Q: The target is a PRC-barrel domain-containing protein from Actinomycetes.

Target sequence: MPRPCRQGPPPGTDIVGYKVEATDGSIGKISKHSEEVGASYVVVDTGVWIFGKHVLLPAGTIKMIDLVEEKVYVDRTKDQIKDAPEFDESEHSGEPSYLEQFARYYNQPHM

Starting minibinder: PGPREMSIKQLSAGLFVMAIYIDIHRRNYIAPSGNPSRADIAQYEYMKSEHERYARVYDELKRRKAAAQ

Here is the predicted structure of the unmutated complex.
């Protein structure tokens, strides 16, 4: 039977710690996300995949959030994510030149 | 709980996740070619509700930041 339109996730829902699934496999877990309104990215701790490195993914690559399994699915392959401009949380995450390279990479014509 | 009962961190996390949901639906939206189905109407009502919730949380965060300075 049809139900009333359900609301979205409860206010304050947090996806930190969710597993991130590329189209061809798991890439790690979300360690944090952008805190400024208008900035839209997650930081993924890749663990053993890219040995201790963190990667930045635009929120726009997220195609689904599974609140039950605590997973986030993105529309990029592991190679596409591995080939993105390297993220160094300690020094360069807020640098305009890095953010421009990051945005340029993910906004290529076929995206 | 309402936005006034949430911490600044909870308000920020909520806005981030709600924006993702709104964006996912925006990317996947296909305008009906004819009369909207029951599912089309439900999707519209969901998106309208999510924008309203986003606005309330955003306004509260903005109010809190203004009060801090």
């Amino acid at each position: 039977m049809p139900r009333p339109c359900r609301q979205g996730p409860p206010p304050g829902t947090d996806i930190v710690g969710y597993k991130v699934e590329a189209t061809d496999g798991s890439i790690g877990k979300i360690s944090k996300h952008s805190e400024e309104v208008g900035a839209s990215y997650v930081v993924v701790d890749t663990g053993v995949w890219i040995f201790g490195k963190h990667v930045l993914l635009p929120a726009g690559t997220i195609k689904m959030i599974d609140l039950v399994e605590e997973k986030v699915y993105v529309d990029r392959t592991k190679d596409q994510i591995k080939d993105a401009p390297e993220f160094d949380e300690s020094e360069h995450s807020g640098e305009p030149s890095y953010l421009e390279q990051f945005a340029r990479y993910y906004n290529q014509p076929h995206m | 709980p309402g936005p006034r009962e949430m911490s600044i961190k909870q308000l920020s996390a909520g806005l981030f996740v709600m924006a993702i949901y709104i964006d996912i639906h925006r990317r996947n939206y296909i305008a009906p070619s004819g009369n909207p189905s029951r599912a089309d109407i439900a999707q519209y009502e969901y998106m309208k509700s999510e924008h309203e919730r986003y606005a309330r949380v955003y306004d509260e965060l903005k109010r809190r930041k203004a009060a801090a300075q």

A: All the structures and binding changes discussed here are computed, not measured.

Q: How does M6I/R27Q/E45R/Y46P fare?

A: It is a poorer predicted binder, and the starting design remains the baseline. There, the binder's Arg27, in helix 1, hydrogen-bonds to the backbone of target Gly60 and Ile62. Its Tyr46, in helix 2, lies against target Arg6, Gln7 and Gly8, and its loop residue Met6 touches target Pro11. The mutant has no reliable modelled position. Glutamine may be too short, and proline may disrupt helix 2.

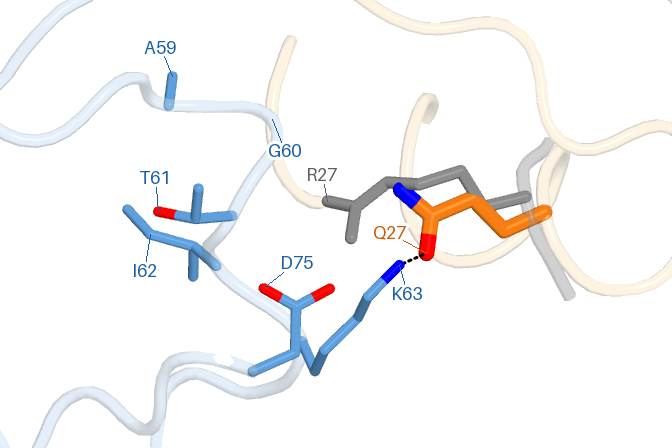
R27Q near target Gly60, Ile62 and Lys63, with the old side chain gray, the new one orange and target residues blue. In every panel, a dashed line is a polar contact in that particular model; the discussion ignores those that don't recur across predictions.

Q: What about Y21F/I24E?

A: This pair is expected to reduce affinity, and its placement is uncertain. Both positions lie in helix 1, where Tyr21 rests on target Pro9 and Ile65, and Ile24 on target Ile62 and Lys63. Phenylalanine removes only a hydroxyl, whereas glutamate brings charge to a largely nonpolar contact, making it the likelier cause.

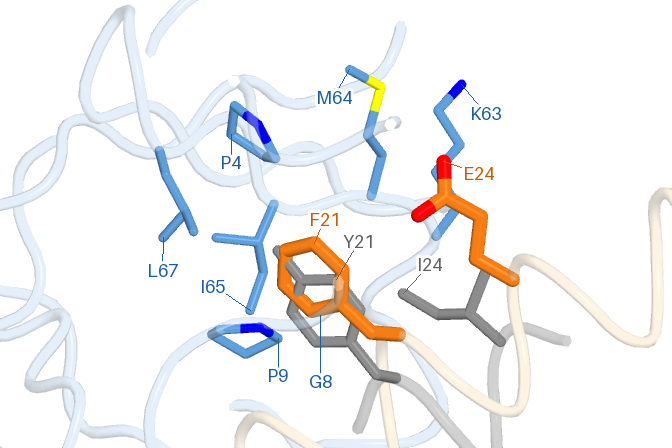
Y21F/I24E beside target Pro9, Lys63, Met64 and Ile65.

Q: And P1A/Y21S?

A: It is inferior by the score, with no dependable binding mode. The binder's terminal Pro1 only grazes target Pro11. The larger change is at position 21, where small, polar serine probably leaves target Pro9 and Ile65 uncovered.

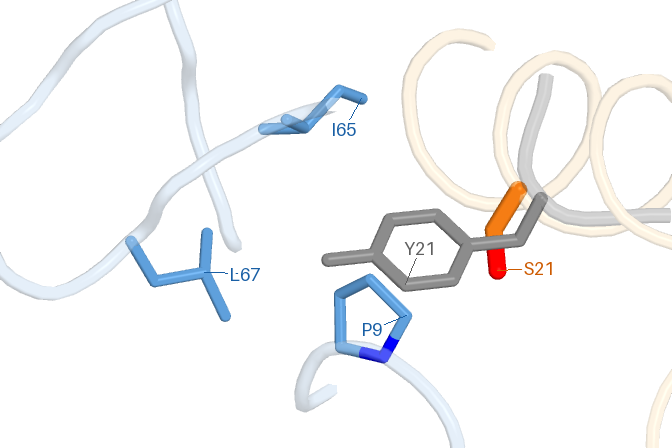
Y21S with target Pro9, Ile65 and Leu67.

Q: What happens with Y21I/A42K?

A: Predicted binding is about unchanged, so the baseline stays. Binder Ile21 keeps the contact with target Pro9 but loses Ile65, while binder Ile24 picks up target Met64 and binder Val17 leaves target Thr13. Position 42, in helix 2, has no lasting contact as alanine or lysine. A sizeable nonpolar side chain seems able to stand in for the ring at 21.

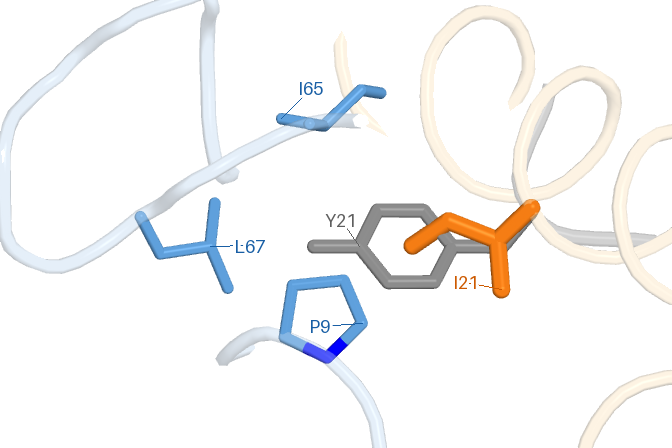
Y21I facing target Pro9, Ile65 and Leu67.

Q: How does S12Y/A13L/F16H/E45N compare?

A: The mutant is a poorer predicted binder and cannot be placed reliably. In the baseline's helix 1, Phe16 fits among target Ile15, His33, Ser40, Tyr41 and Val42, and Ala13 sits against target Asp14. Histidine is more polar than that pocket may like, and leucine could crowd the aspartate. Binder positions 12 and 45 had little or no contact to lose.

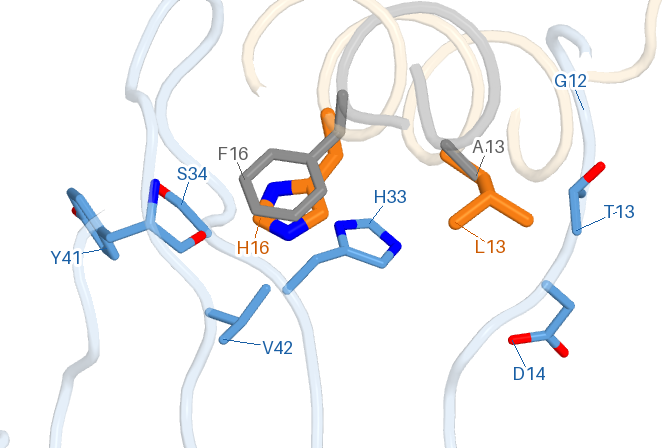
F16H and A13L near target Asp14, His33, Tyr41 and Val42.

Q: What does Q10E/A13S/Y21F/Y54F do?

A: It is expected to enhance affinity, and all four edits enter the baseline. Binder Ser13 still touches target Asp14 and adds hydrogen bonds to the backbone of Gly12 and Thr13. Binder Phe21 reaches target Leu67 as well as Pro9 and Ile65, a nonpolar patch that plausibly suits a ring without a hydroxyl. Binder Lys9 gains a salt bridge to target Asp14, while Glu10 and Phe54 make little or no contact. Helix 2 gives up contacts with target Gly8, Pro11 and Val37. No single edit can be credited.

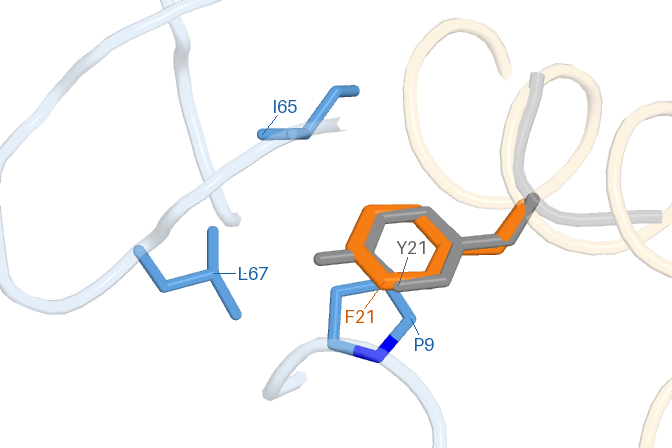
Y21F alongside target Pro9, Ile65 and Leu67.

Q: What comes of S13L/M18Y/I24V?

A: It is far inferior by the score, and no trustworthy complex emerges. All three edits are in helix 1. Leucine cannot make Ser13's side-chain hydrogen bonds, tyrosine replaces flexible Met18 with a rigid ring beside target Pro9, and valine shortens the side chain meeting target Ile62 and Lys63. Any of these could contribute.

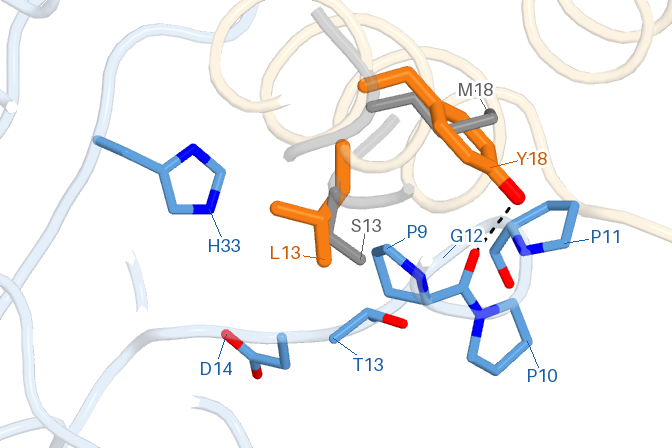
S13L and M18Y along the target loop from Pro9 to Asp14.

Q: And E10Q/F16H/F21Y?

A: A large reduction in affinity is expected, with the binder's position unresolved. Two edits restore starting residues, including the hydroxyl at 21 beside target Pro9, Ile65 and Leu67. The third again puts histidine where Phe16 meets target His33, Ser40 and Val42. Making both aromatic sites more polar may be the problem.

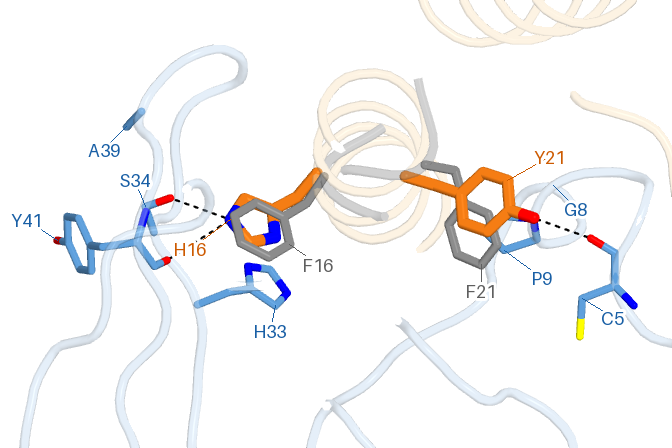
F16H and F21Y near target Cys5, Pro9, His33 and Tyr41.

Q: How about V17I/A19F/F21Y?

A: This is a much poorer predicted binder, without a credible placement. Binder Val17, mid-helix 1, nestles among target Pro9, Thr13 and Ile15, where even one extra carbon might not fit. Binder Ala19 has no steady contact, and Tyr21 was compatible with the starting complex, so crowding at 17 is plausible but unproven.

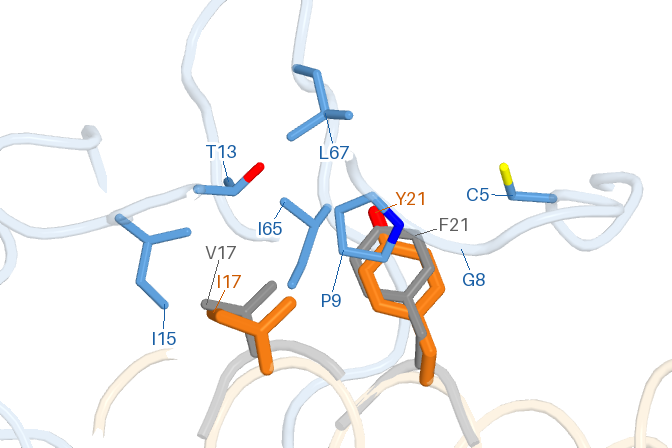
F21Y and V17I among target Pro9, Thr13, Ile15 and Ile65.

Q: What is predicted for F16L/I24L/R27H?

A: Affinity is expected to fall sharply, and the modelled arrangement is unreliable. Leucine at 16 stays hydrophobic but loses the flat ring against target His33 and Val42. At 24 it moves the branch point beside target Ile62. Histidine at 27 probably cannot reach the backbone of target Gly60 and Ile62 as arginine does.

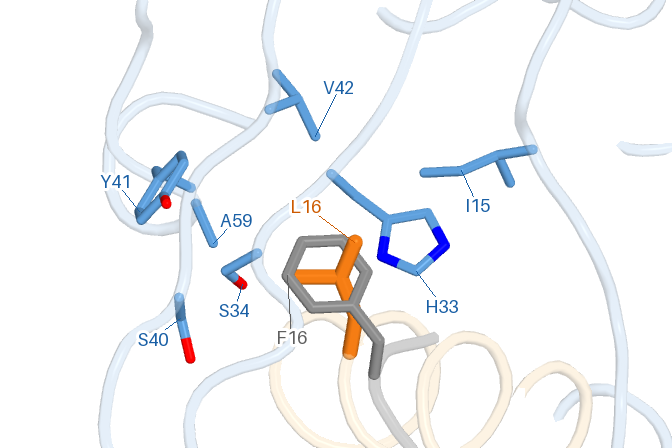
F16L surrounded by target Ile15, His33, Ser40 and Val42.

Q: And G14H/V17L/R27Y/R53D?

A: By the score it is far inferior, again with no clear binding mode. Binder Gly14 skims target Gly12 and Thr13, so histidine there and leucine at 17 may push helix 1 away from that loop. The mutant also removes Arg27 and helix 2's Arg53, which hydrogen-bond to the target backbone, the latter at Pro9.

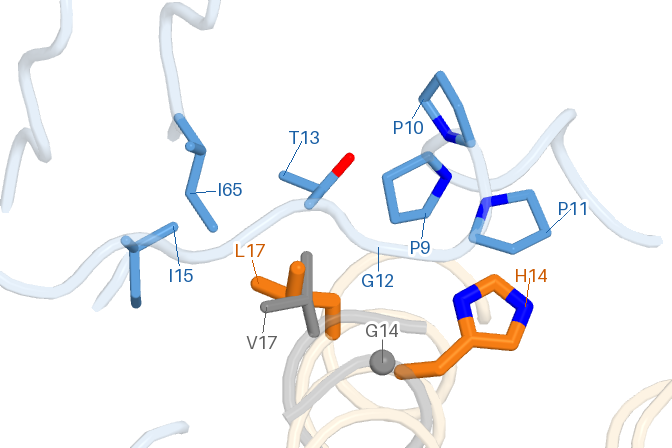
V17L and G14H beside target Pro9, Gly12, Thr13 and Ile15.

Q: How does S13R/F16V do?

A: It is a far poorer predicted binder. Binder Arg13 trades serine's backbone hydrogen bonds for salt bridges to target Asp14 and Glu35. Binder Val16 keeps target His33 but leaves Ser40 and Val42 for Ser34, Glu35 and Glu36. Meanwhile binder Val17 loses target Pro9 and Thr13, and Lys9 loses its salt bridge. Helix 1 appears to shift, and the new charge pairs apparently do not repay the lost packing.

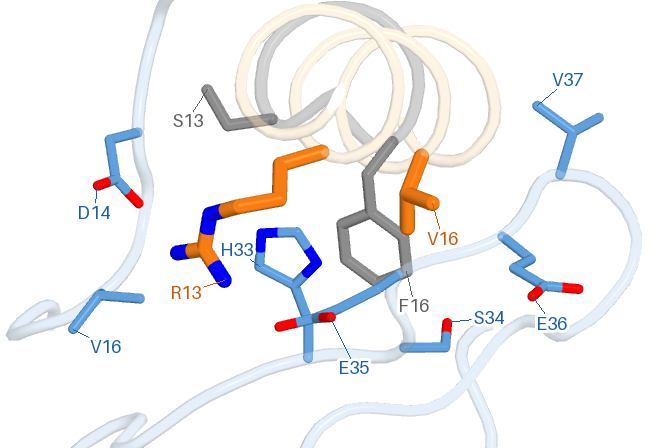
F16V and S13R near target Asp14, His33, Ser34 and Glu35.

Q: What about R26Y/K48R?

A: The mutant is superior by the score and becomes the baseline. Neither position 26 in helix 1 nor 48 in helix 2 holds a steady contact, before or after. Elsewhere, binder Met18 gains target Pro11, and Phe21 gains target Cys5 and Gly8, while Lys9's salt bridge and Ser13's hydrogen bonds disappear. The effect may be indirect; the contacts do not explain it.

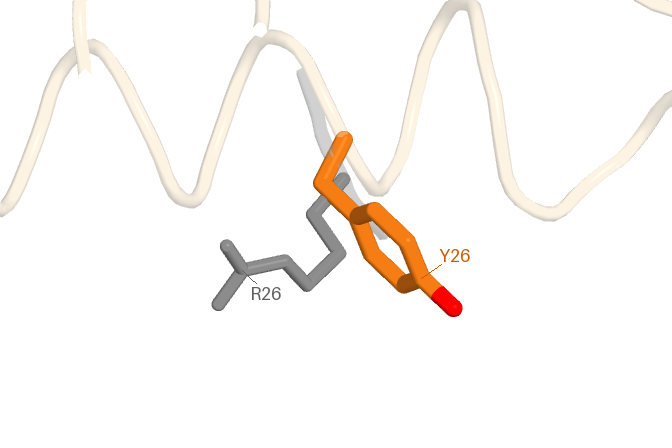
R26Y, with no target residue close enough to be drawn.

Q: What follows from E10D/S12E/V17A/I24L?

A: These edits are expected to reduce affinity greatly. Binder Ala17 retains only target Thr13, losing Val17's contacts with Pro9 and Ile15. Binder Glu12 brings negative charge close to target Glu35, which probably repels it. Binder Leu24 keeps target Ile62 and Lys63 but exchanges Cys5 and Met64 for Ile65. Asp10, like Glu10, only brushes target Gly12.

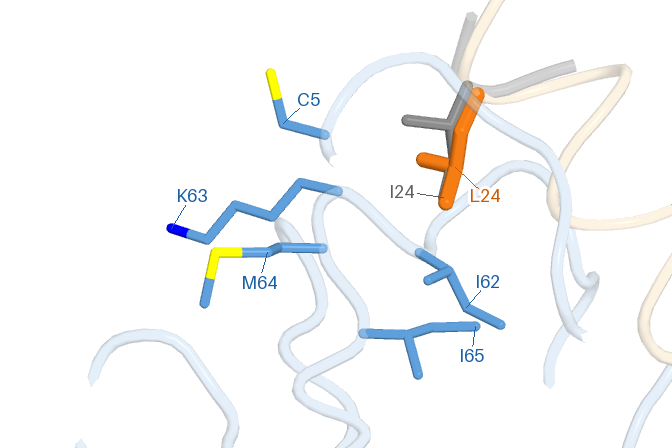
I24L among target Cys5, Ile62, Lys63, Met64 and Ile65.

Q: And M6A/M18L/I24Y/H25Y?

A: It is a much poorer predicted binder, and its placement is uncertain. Tyrosine may be too bulky where binder Ile24 fits between target Cys5 and Ile62 to Met64. A second tyrosine replaces His25, which lightly touches target Cys5 and Arg6. Both methionines that rest on target Pro11 are replaced too, so the cause is unclear.

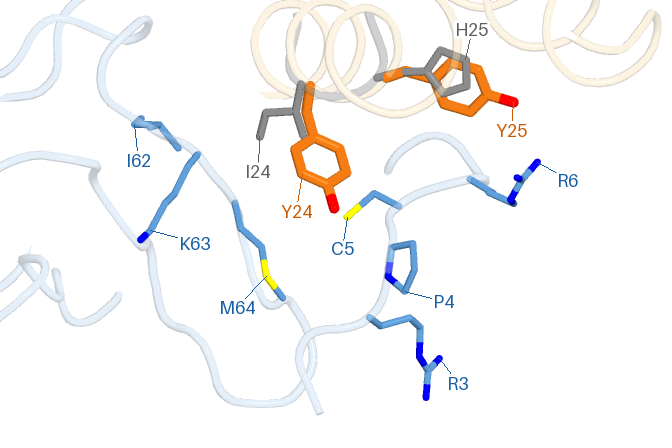
I24Y and H25Y near target Cys5, Arg6, Ile62 and Met64.

Q: How does F16H/Y58W turn out?

A: It is inferior by the score. Binder His16 keeps target His33 but loses Ser40, Tyr41 and Val42, and binder Ile20 loses target Ala59. Position 58, in helix 2, has no steady contact with either ring. That points to the smaller, more polar histidine filling Phe16's pocket poorly.

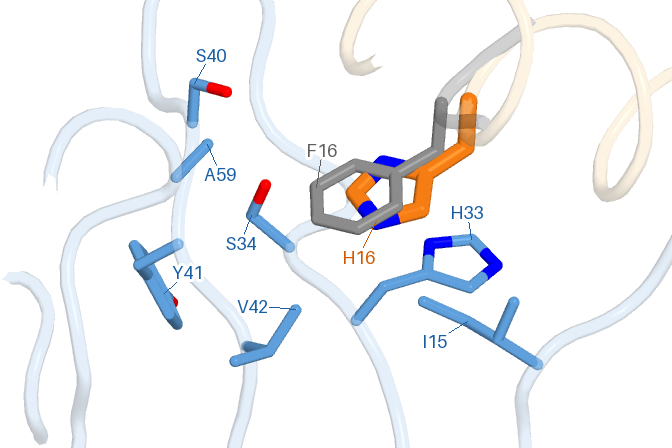
F16H with target His33, Ser40, Tyr41, Val42 and Ala59.

Q: What about R4Y/N28R/N35S?

A: This mutant is a better predicted binder, and its edits join the baseline. In helix 1, Asn28 had no steady contact, but the longer Arg28 hydrogen-bonds to the backbone of target Lys63. Binder Gly14 also gains a backbone-to-backbone hydrogen bond with target Thr13. Binder loop positions 4 and 35 stay out of steady contact, so Arg28 is the likeliest contributor, though it is not tested alone.

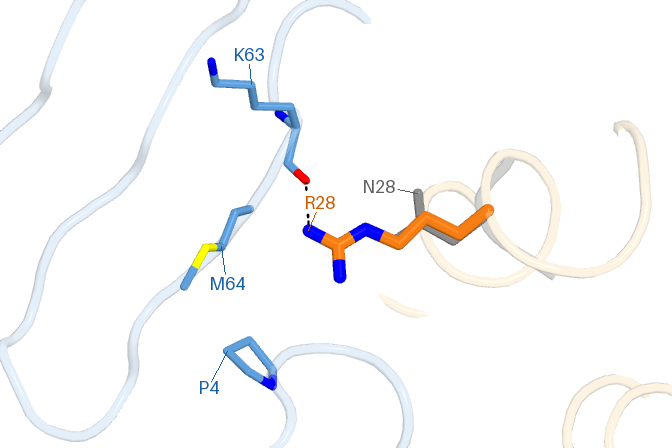
N28R near target Pro4, Lys63 and Met64.

Q: And F16Y/F54M?

A: The pair is expected to reduce affinity substantially. Binder Tyr16 keeps target His33 and Val42 and hydrogen-bonds to the backbone of Tyr41, but no longer packs against Ser40 or Tyr41. Binder Gly14 loses its hydrogen bond, and Met18 loses target Pro11. Met54, in helix 2, touches that proline just as Phe54 does. Accommodating the hydroxyl may displace helix 1.

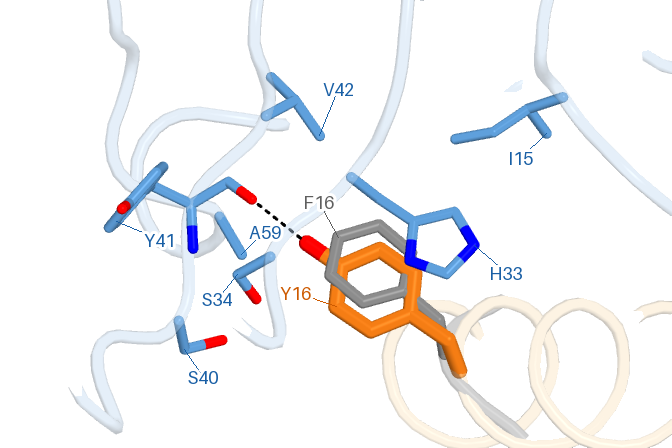
F16Y beside target His33, Ser40, Tyr41 and Val42.

Q: Which design is best overall?

A: The baseline carrying R4Y/Q10E/A13S/Y21F/R26Y/N28R/N35S/K48R/Y54F is a far better predicted binder than the start, with a confidently modelled interface.

Final sequence: PGPYEMSIKELSSGLFVMAIFIDIHYRRYIAPSGSPSRADIAQYEYMRSEHERFARVYDELKRRKAAAQ

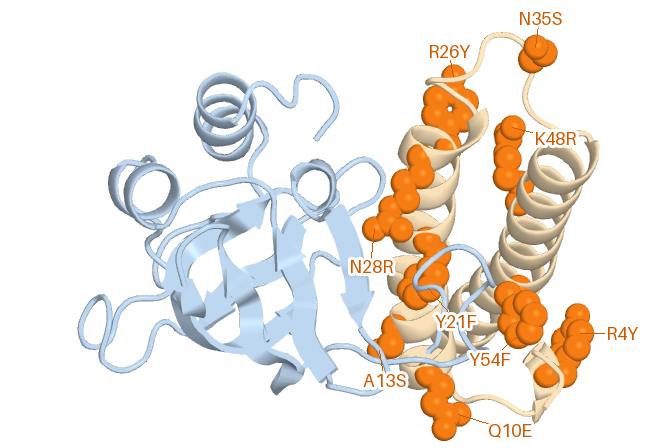
The final complex, with the target pale blue, the binder pale orange and side chains that differ from the start as orange spheres.

Q: What does this target want from a binder?

A: The predictions favor a closely fitted nonpolar face on helix 1. Binder Phe16 fills the pocket at target His33, Ser40, Tyr41 and Val42, and every mutant replacing it is predicted to bind less well. Val17 fits target Pro9, Thr13 and Ile15. Ile20 and Ile24 cover the surface around target Ile62. Position 21 favors a large hydrophobic side chain, here phenylalanine, against target Pro9, Ile65 and Leu67.

Beside the target's Gly12 to Asp14 loop, the predictions favor small residues at binder positions 13 and 14. Farther along, long hydrogen-bond donors, Arg27 and Arg28, reach the backbone of target Ile62 and Lys63. Binder Met6, Met18 and Phe54 cover target Pro11, while Tyr29, Asp40 and Gln43 engage target Arg6 through packing, a salt bridge and a backbone hydrogen bond.

The predictions disfavor polar or smaller residues at 16, resizing Val17, serine at 21, charge or bulk at 24, and an acidic residue near target Glu35, although these lessons come from combined edits. Extra salt bridges or hydrogen bonds do not appear to compensate for disturbed packing.